# Mutating an antibody Fv against an HMA domain-containing protein

A helical surface that mixes charged and hydrophobic side chains poses an awkward chemical problem: a binder must cover the nonpolar patches without stranding the neighbouring charges away from water. The HMA domain-containing protein of Ornithinibacillus halophilus presents such a site, with glutamates, lysines and an arginine set among valines and isoleucines.

Target sequence: MAHCILTRKMTLFIKQGGKKMKETTIFVKEAVEELSIQKIEKTLMDQDGIERVLIDTDDGEIKIHYNEKHINHEQLIVVLEERGFHLN

Starting antibody Fv: VH: EVQLQQSGPELVKPGASVKMSCKASGYTFTSYFMHWVKQKPGQGLEWIGYIDPLDGNIKYNEKFKGKATLTSDKSSSTAYMELSSLASEDSAVYYCARLSLSNIFDYWGQGTLVTVSA VL: NIMMTQSPSSLAVSAGEKVTMSCKSSQSLLYSRIQKNFLAWYQQKPGQSPKLLIYWASNRESGVPDRFTGSGSGTDFTLTISSVQAEDLAVYYCHQSHTLSTFGGGTKLEIK

Here is the predicted structure of the unmutated complex.
Amino acid sequence: MAHCILTRKMTLFIKQGGKKMKETTIFVKEAVEELSIQKIEKTLMDQDGIERVLIDTDDGEIKIHYNEKHINHEQLIVVLEERGFHLN
Amino acid sequence: EVQLQQSGPELVKPGASVKMSCKASGYTFTSYFMHWVKQKPGQGLEWIGYIDPLDGNIKYNEKFKGKATLTSDKSSSTAYMELSSLASEDSAVYYCARLSLSNIFDYWGQGTLVTVSA
Amino acid sequence: NIMMTQSPSSLAVSAGEKVTMSCKSSQSLLYSRIQKNFLAWYQQKPGQSPKLLIYWASNRESGVPDRFTGSGSGTDFTLTISSVQAEDLAVYYCHQSHTLSTFGGGTKLEIK
């Protein structure tokens, strides 16, 4: 029960859908702590082109659905590392 | 449209301080770092530092520690830089610049001219 | 602490000529995680703010004419203007963002 409460369901963060959605998975070391999860979510969901972010708080796996016309995988890496997060 | 509108020119005396502003519009202010850059008349560009408007995290070029102070205000989408203990070498145009998702400066303000004269 | 050196410091060419300018860094600008060089080129026309031309060494920013080409990797980078136009009168700066930020000293381009 308790650890499942930290898992974020992203259906409430769905923006208007795009035609060319891609999915990427990024492991973020800090995505197991509540304050870091909030910062990661804000960092990602505020970007143009992000449709959905799902965070598995057990292992820090983040699944991101995005519109490749507005943002790409390399930019997602850069944006997270600029905010001080440690990626695998 | 993304715009960075900077405050007007400043004429100040040595030893004084000045606080300039950079108002952002056309994008989510907290999503992008704001950087500051100095350009002395007829000279090149020199990086001062940045602020992350999301959480207030700041990094300074060592040369400008103690000279520049960076702040921001989320509610007005405005970044600020204060320059202290002004001297003649501080006379310059100061730019704010937004850090893009590609880790480079994609939008620049128009610059704030600071002139230090006795 | 990455030093950036641009050359030449200035040059003058006739409209329609090809221009090449150099930017060298004291350390590699390759960011290995994404295999991109964190090197940008900016154009600053007289009385104006700098304008982004090239990011990640070779990517043209939207709206930049295709006569501007960035190339190079590691520590050696080149900006080429294939057919210079009168409106290209400017100072051109390279910028590294691999470790903090450092600008080159600039290359001033004049049109004869």
């Amino acid at each position: 029960m308790a650890h499942c409460i930290l898992t974020r369901k992203m259906t409430l963060f769905i923006k208007q859908g795009g035609k060319k959605m891609k999915e990427t998975t990024i492991f973020v070391k800090e995505a197991v702590e509540e304050l870091s999860i909030q910062k990661i979510e804000k960092t990602l969901m505020d970007q143009d082109g992000i449709e959905r972010v799902l965070i598995d708080t057990d292992d820090g796996e983040i699944k991101i659905h995005y519109n490749e016309k507005h943002i790409n995988h390399e930019q997602l890496i850069v944006v997270l590392e600029e905010r001080g997060f440690h990626l695998n | 449209e993304v715009q960075l509108q900077q405050s007007g020119p400043e004429l100040v005396k040595p030893g004084a301080s000045v606080k300039m502003s950079c108002k952002a519009s056309g994008y989510t202010f907290t999503s992008y770092f704001m950087h500051w850059v100095k350009q002395k008349p007829g000279q090149g560009l020199e990086w001062i530092g940045y602020i992350d408007p999301l959480d207030g995290n700041i990094k300074y070029n060592e040369k400008f520690k103690g000279k520049a102070t960076l702040t921001s205000d989320k509610s007005s989408s405005t970044a600020y830089m204060e320059l202290s203990s002004l001297a003649s070498e501080d006379s310059a145009v100061y730019y704010c610049a937004r850090l893009s998702l590609s880790n480079i400066f994609d939008y620049w303000g128009q610059g704030t001219l600071v002139t230090v004269s006795a | 602490n990455i030093m950036m050196t641009q050359s030449p410091s200035s040059l003058a060419v006739s409209a329609g000529e090809k221009v090449t300018m150099s930017c060298k860094s004291s350390q590699s600008l390759l960011y290995s995680r994404i295999q991109k060089n964190f090197l940008a080129w900016y154009q600053q026309k007289p009385g104006q703010s700098p304008k982004l031309l090239i990011y990640w060494a070779s990517n043209r920013e939207s709206g930049v004419p295709d006569r501007f080409t960035g190339s190079g990797s590691g520590t050696d980078f080149t900006l080429t203007i294939s057919s210079v136009q009168a409106e290209d009168l400017a100072v051109y700066y390279c910028h590294q963002s691999h470790t903090l930020s450092t600008f080159g000293g600039g290359t001033k381009l004049e049109i004869k």

Residues are numbered sequentially along each chain, not by an antibody convention. Binder residues are labelled heavy-chain or light-chain, and all others belong to the target. Every structure and change in binding described here was computed, and none was measured experimentally. Each mutant was made from, and compared with, the best design so far.

## Heavy-chain S102N

Heavy-chain S102, in CDR-H3, formed a hydrogen bond with Q75. Replacing it with asparagine gave a predicted loss. The hydrogen bond survived, but light-chain W56 lost contact with E74 and Q75, suggesting that the amide disturbed the neighbouring packing.

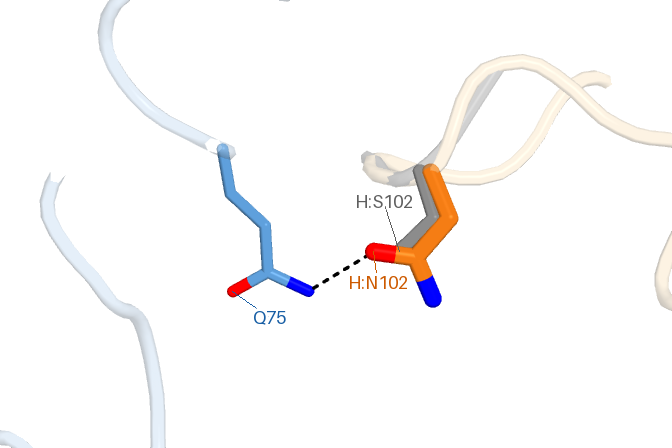
Heavy-chain S102N beside Q75, with the old side chain in gray, the new one in orange and the target in blue. These views use one predicted model apiece and draw its polar contacts as dashes; some don't hold up in repeat predictions, and the text doesn't count them.

## Heavy-chain N103L

The next residue, heavy-chain N103, lay against V78 and E82 and hydrogen-bonded to the latter. The leucine mutant was expected to be a weaker binder. Leucine touched both residues but could not form the bond, and a nonpolar group beside a carboxylate was probably unfavorable.

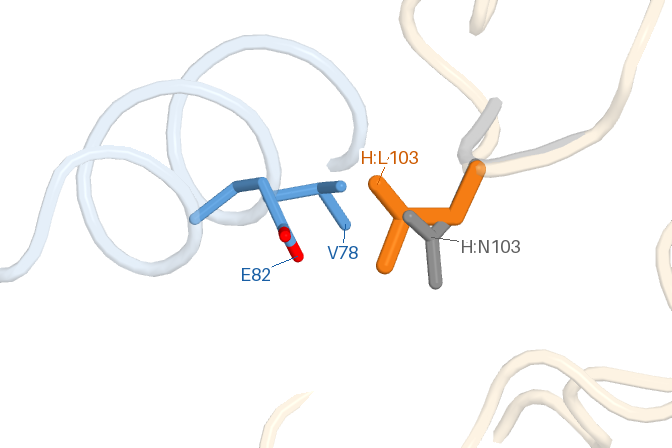
Heavy-chain N103L with V78 and E82.

## Heavy-chain D55T

In CDR-H2, heavy-chain D55 made a salt bridge with K39. A predicted loss followed its mutation to threonine. The neutral residue found no steady partner, and heavy-chain L54 also parted from K39, so the charge pair may have secured this edge of the interface.

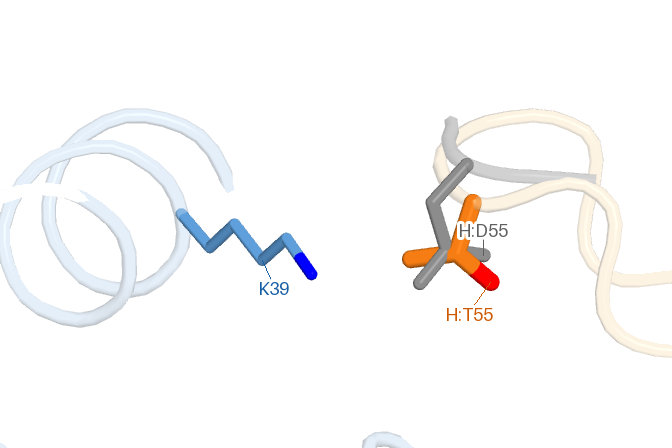
Heavy-chain D55T near K39.

## Light-chain H98Y

Light-chain H98, in CDR-L3, had no lasting contact with the target. With tyrosine there, the Fv was expected to be a stronger binder, and it became the best design so far. Tyrosine made no steady contact either, while heavy-chain N103 lost its hydrogen bond to E82 and light-chain R33 its packing against E81. The contacts did not explain the gain.

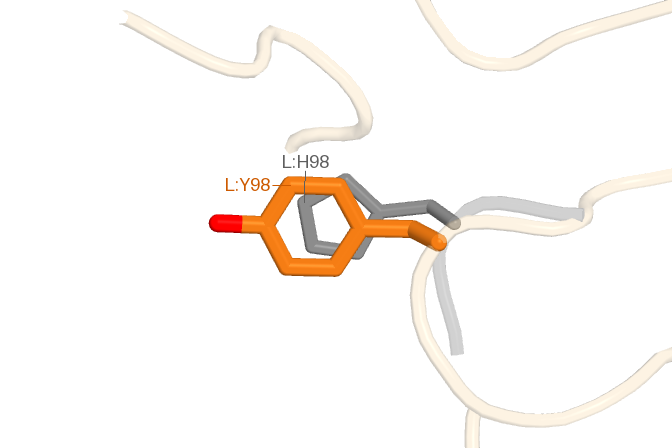
Light-chain H98Y, with no target residue near enough to be drawn.

## Heavy-chain F33N/D52G/D55R

Heavy-chain F33 rested on E82 and R83, while heavy-chain D52 and D55 formed salt bridges with R83 and K39, respectively. Changing them together to asparagine, glycine and arginine produced a large predicted loss. No reliable pose emerged. Removing an aromatic ring and the acids while bringing a positive charge toward K39 plausibly spoiled the fit, although the individual contributions could not be separated.

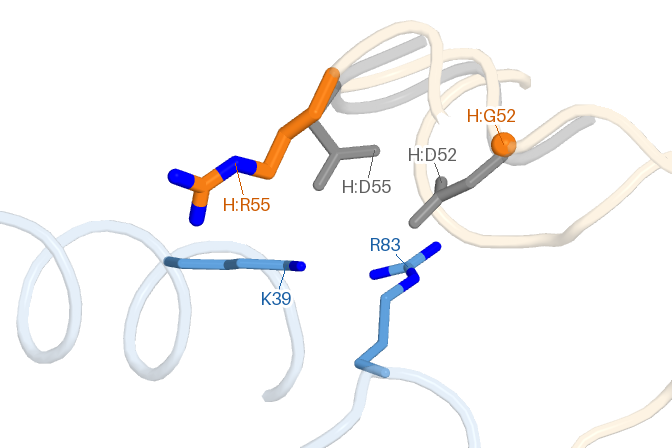
Heavy-chain D52G and D55R laid onto the earlier design's pose, with K39 and R83.

## Heavy-chain S31V

In the best design so far, heavy-chain S31 of CDR-H1 had a backbone hydrogen bond with R83. The valine mutant was expected to be a much weaker binder. It could not be placed on the target with confidence. Valine retains the same backbone groups, so its branched, nonpolar side chain may have crowded this polar spot or altered the loop.

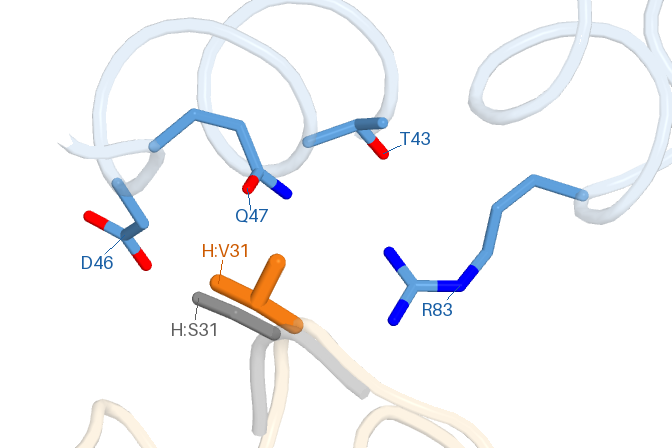
Heavy-chain S31V superimposed on the earlier design's pose, with T43, D46, Q47 and R83.

## Heavy-chain L101S

Heavy-chain L101 reached from CDR-H3 to I71, Q75 and V79. Shortening it to serine brought a predicted loss. Only the contact with Q75 remained, and the uncovering of hydrophobic I71 and V79 was the likely cost in this background.

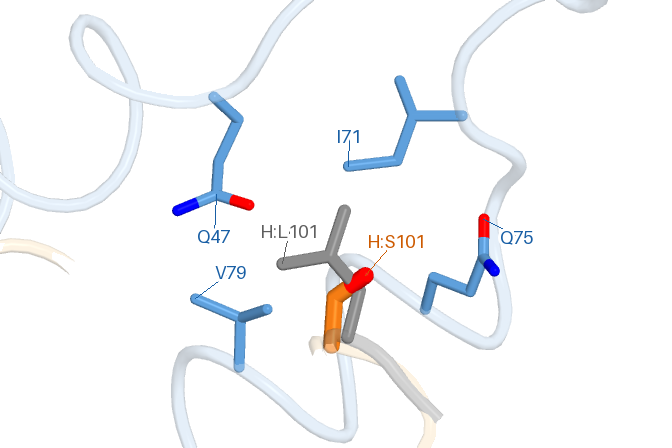
Heavy-chain L101S among Q47, I71, Q75 and V79.

## Heavy-chain Y32R/L101S/S102Y

This mutant combined the same serine with arginine at heavy-chain Y32, which only grazed Q47 and R83, and tyrosine at heavy-chain S102, the hydrogen-bond partner of Q75. The result was a predicted gain, and all three mutations were carried forward.

Heavy-chain R32 hydrogen-bonded to Q47, while heavy-chain S101 and Y102 each lay against Q75 and hydrogen-bonded to it. CDR-H1 also engaged more closely: heavy-chain T30 bonded to D46, and heavy-chain S31 touched D46 and made a backbone hydrogen bond with Q47. Light-chain W56 lost contact with Q75. Since L101S alone had been unfavorable, its companions apparently offset or changed its effect, but this mutant could not apportion the credit.

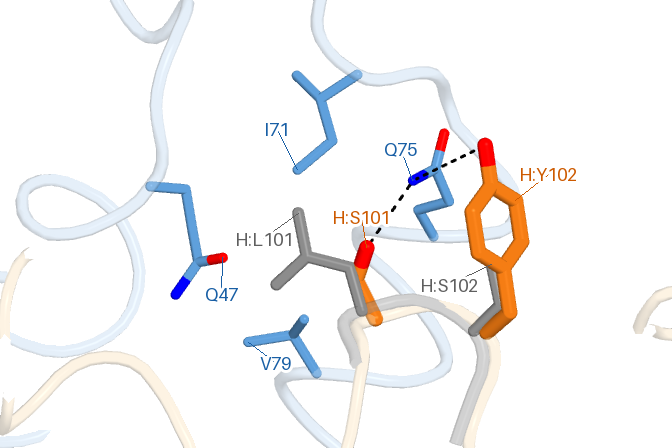
Heavy-chain L101S and S102Y with Q47, I71, Q75 and V79.

## Heavy-chain L54P/N103D and light-chain Y31Q

Heavy-chain L54 contacted K39, K42 and R83, heavy-chain N103 lay against V78 and E82, and light-chain Y31 both touched and hydrogen-bonded to E81. Introducing proline, aspartate and glutamine, respectively, led to a large predicted loss. The complex had no dependable pose. Proline could have distorted CDR-H2, aspartate could have repelled E82, and glutamine lacked the ring that covered E81; any of these might have contributed.

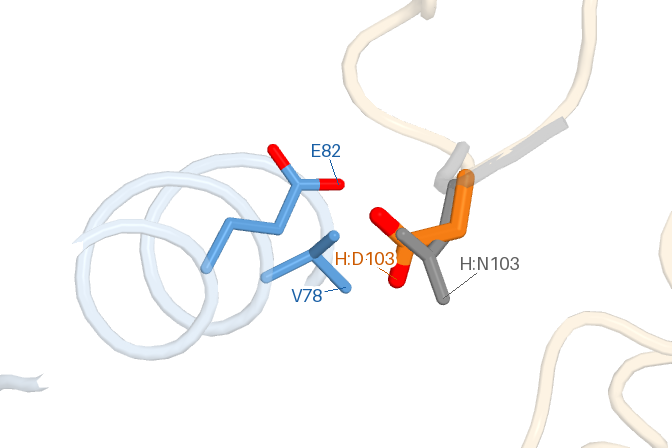
Heavy-chain N103D laid onto the earlier design's pose, with V78 and E82.

## Heavy-chain L99F

Heavy-chain L99, near the base of CDR-H3, sat against E82. Phenylalanine was expected to make the Fv a weaker binder. The ring still met E82, but heavy-chain R32 lost its bond to Q47, heavy-chain N103 left E82 and light-chain F38 left V78. The extra bulk seemed to displace surrounding contacts.

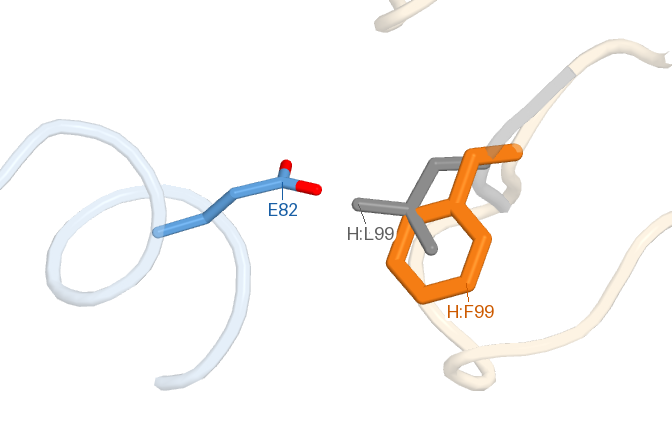
Heavy-chain L99F next to E82.

## Light-chain I34K

In CDR-L1, light-chain I34 nestled against E74 and I77. Its mutation to lysine caused a large predicted loss. The binding mode became uncertain. Although lysine might have paired with E74, the result suggested that nonpolar contact with I77 was worth more.

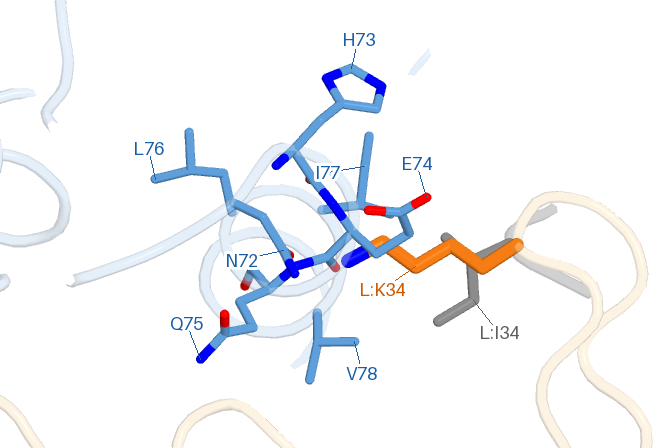
Light-chain I34K superimposed on the earlier design's pose, with target residues N72 through V78.

## Heavy-chain Y102K

Heavy-chain Y102 lay along Q75 and hydrogen-bonded to it. Lysine left predicted binding essentially unchanged, and tyrosine was retained. The lysine still touched Q75 without the bond, while heavy-chain L99 and N103 lost packing against E82, as did light-chain Y31 against E81. Neither the ring nor its hydrogen bond appeared essential, perhaps because another long side chain could cover Q75.

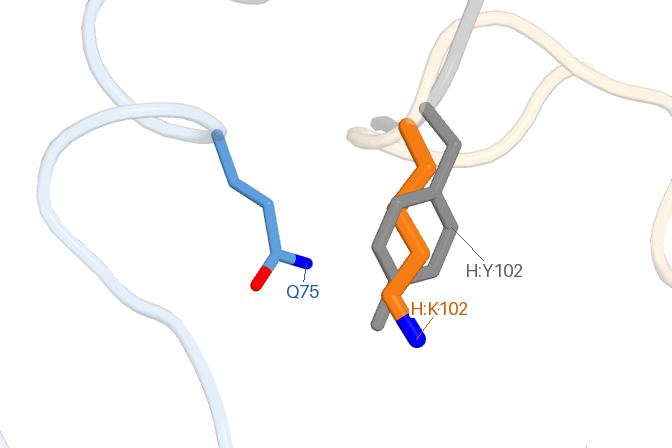
Heavy-chain Y102K beside Q75.

## Heavy-chain I104G

Heavy-chain I104, in CDR-H3, did not steadily touch the target. Removing its side chain yielded a predicted gain, making this mutant the best design so far. Glycine made no contact itself, but heavy-chain R32 exchanged its hydrogen bond with Q47 for a salt bridge with E82, and light-chain W56 regained Q75. Heavy-chain D52 lost packing against R83 while keeping its salt bridge, and heavy-chain L99 left E82. Added room or flexibility may have allowed this rearrangement.

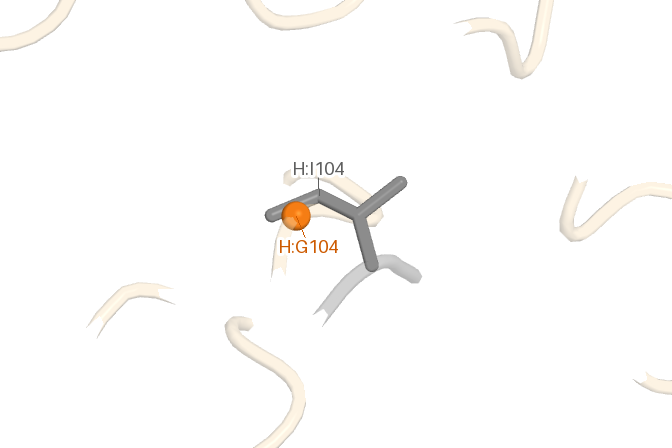
Heavy-chain I104G, with no target residue within drawing range.

## Light-chain W56N

The indole of light-chain W56, in CDR-L2, covered E74 and Q75. With asparagine in its place, the design was expected to be a far weaker binder. Asparagine made no stable contact, presumably being too small to replace the broad ring against the helix.

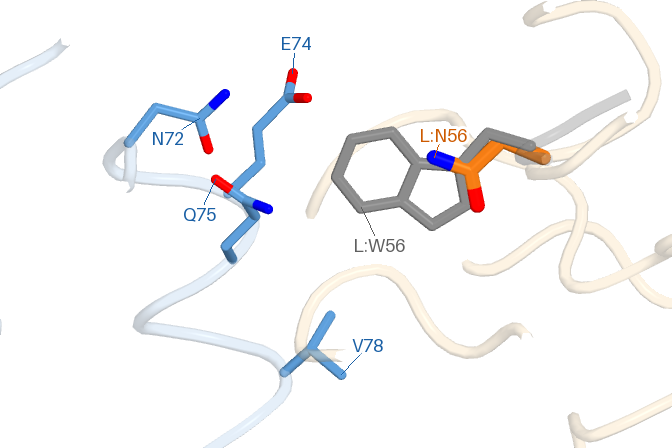
Light-chain W56N with N72, E74, Q75 and V78.

## Heavy-chain R32Y

This mutation restored the original tyrosine at heavy-chain R32, now the salt-bridge partner of E82. It gave a large predicted loss. Tyrosine only brushed R83, and the contacts of heavy-chain T30 and S31 with D46 vanished, along with the latter's bond to Q47. Contacts gained by heavy-chain D52 with R83, heavy-chain N103 with E82 and light-chain K36 with E74 did not compensate. This reversion isolated the arginine's value in this background, where it probably both paired with E82 and positioned CDR-H1.

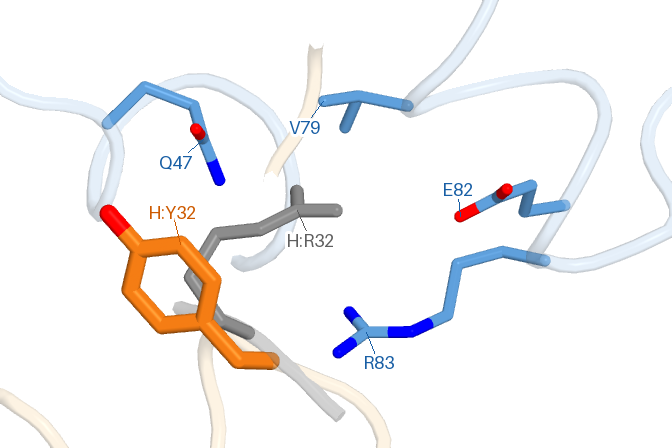
Heavy-chain R32Y with Q47, V79, E82 and R83.

## Heavy-chain N103G

By this stage, heavy-chain N103 made only a glancing contact with V78. The glycine mutant was expected to bind about equally well and was not adopted. Glycine had no steady contact, while light-chain F38 returned to V78. The asparagine seemed dispensable here, so the earlier loss with leucine may have reflected unwelcome nonpolar bulk more than a missing hydrogen bond.

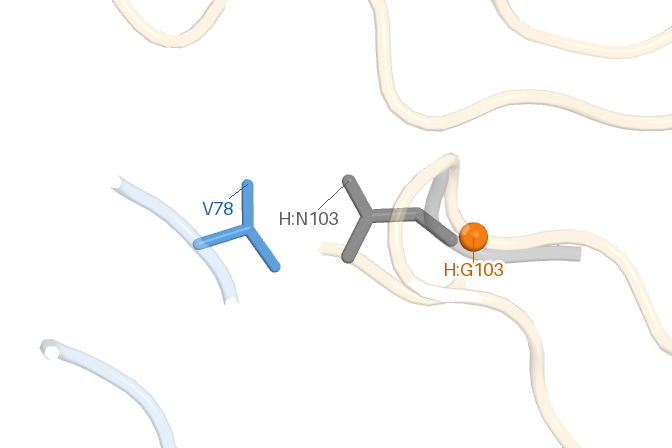
Heavy-chain N103G near V78.

## The final design and what the target favors

The best design overall carried heavy-chain Y32R/L101S/S102Y/I104G and light-chain H98Y. It had a confidently modelled interface and was expected to be a much stronger binder than the starting Fv.

Final sequence: VH: EVQLQQSGPELVKPGASVKMSCKASGYTFTSRFMHWVKQKPGQGLEWIGYIDPLDGNIKYNEKFKGKATLTSDKSSSTAYMELSSLASEDSAVYYCARLSSYNGFDYWGQGTLVTVSA VL: NIMMTQSPSSLAVSAGEKVTMSCKSSQSLLYSRIQKNFLAWYQQKPGQSPKLLIYWASNRESGVPDRFTGSGSGTDFTLTISSVQAEDLAVYYCHQSYTLSTFGGGTKLEIK

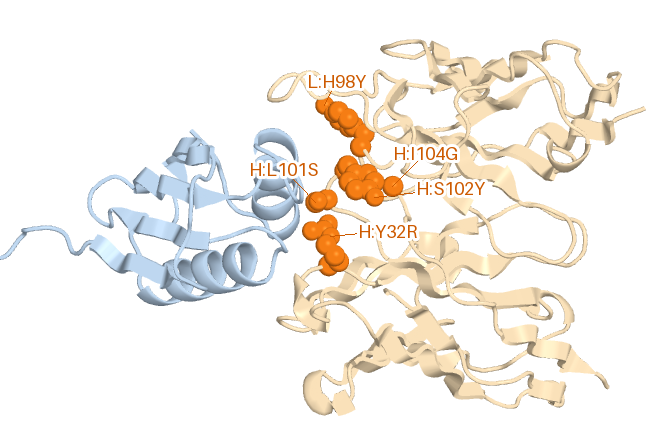
The whole final complex, with the target in pale blue, the binder in pale orange and the side chains that differ from the start as orange spheres.

The predictions favored complementary charges, above all arginine at heavy-chain 32 for E82, and also aspartate at heavy-chain 55 for K39. Salt bridges from heavy-chain D52 to R83 and light-chain R33 to E81 persisted, as did packing by heavy-chain F33 and L54 and light-chain Y31, though none was tested alone. Around E74, Q75 and I77, the predictions favored a broad aromatic at light-chain 56 and a hydrophobic residue at light-chain 34. Heavy-chain 31 suited a small polar residue, and heavy-chain 102 accepted tyrosine or lysine. Serine at heavy-chain 101 featured in a gain only alongside other mutations.

Changes to avoid, on these predictions, were greater bulk at heavy-chain 99, nonpolar branching at heavy-chain 31 or 103, a positive charge at light-chain 34, and removal of the tryptophan or the tested charge pairs. Glycine at heavy-chain 104 and tyrosine at light-chain 98 were both favored without steady target contact, so positions behind the interface also deserve attention.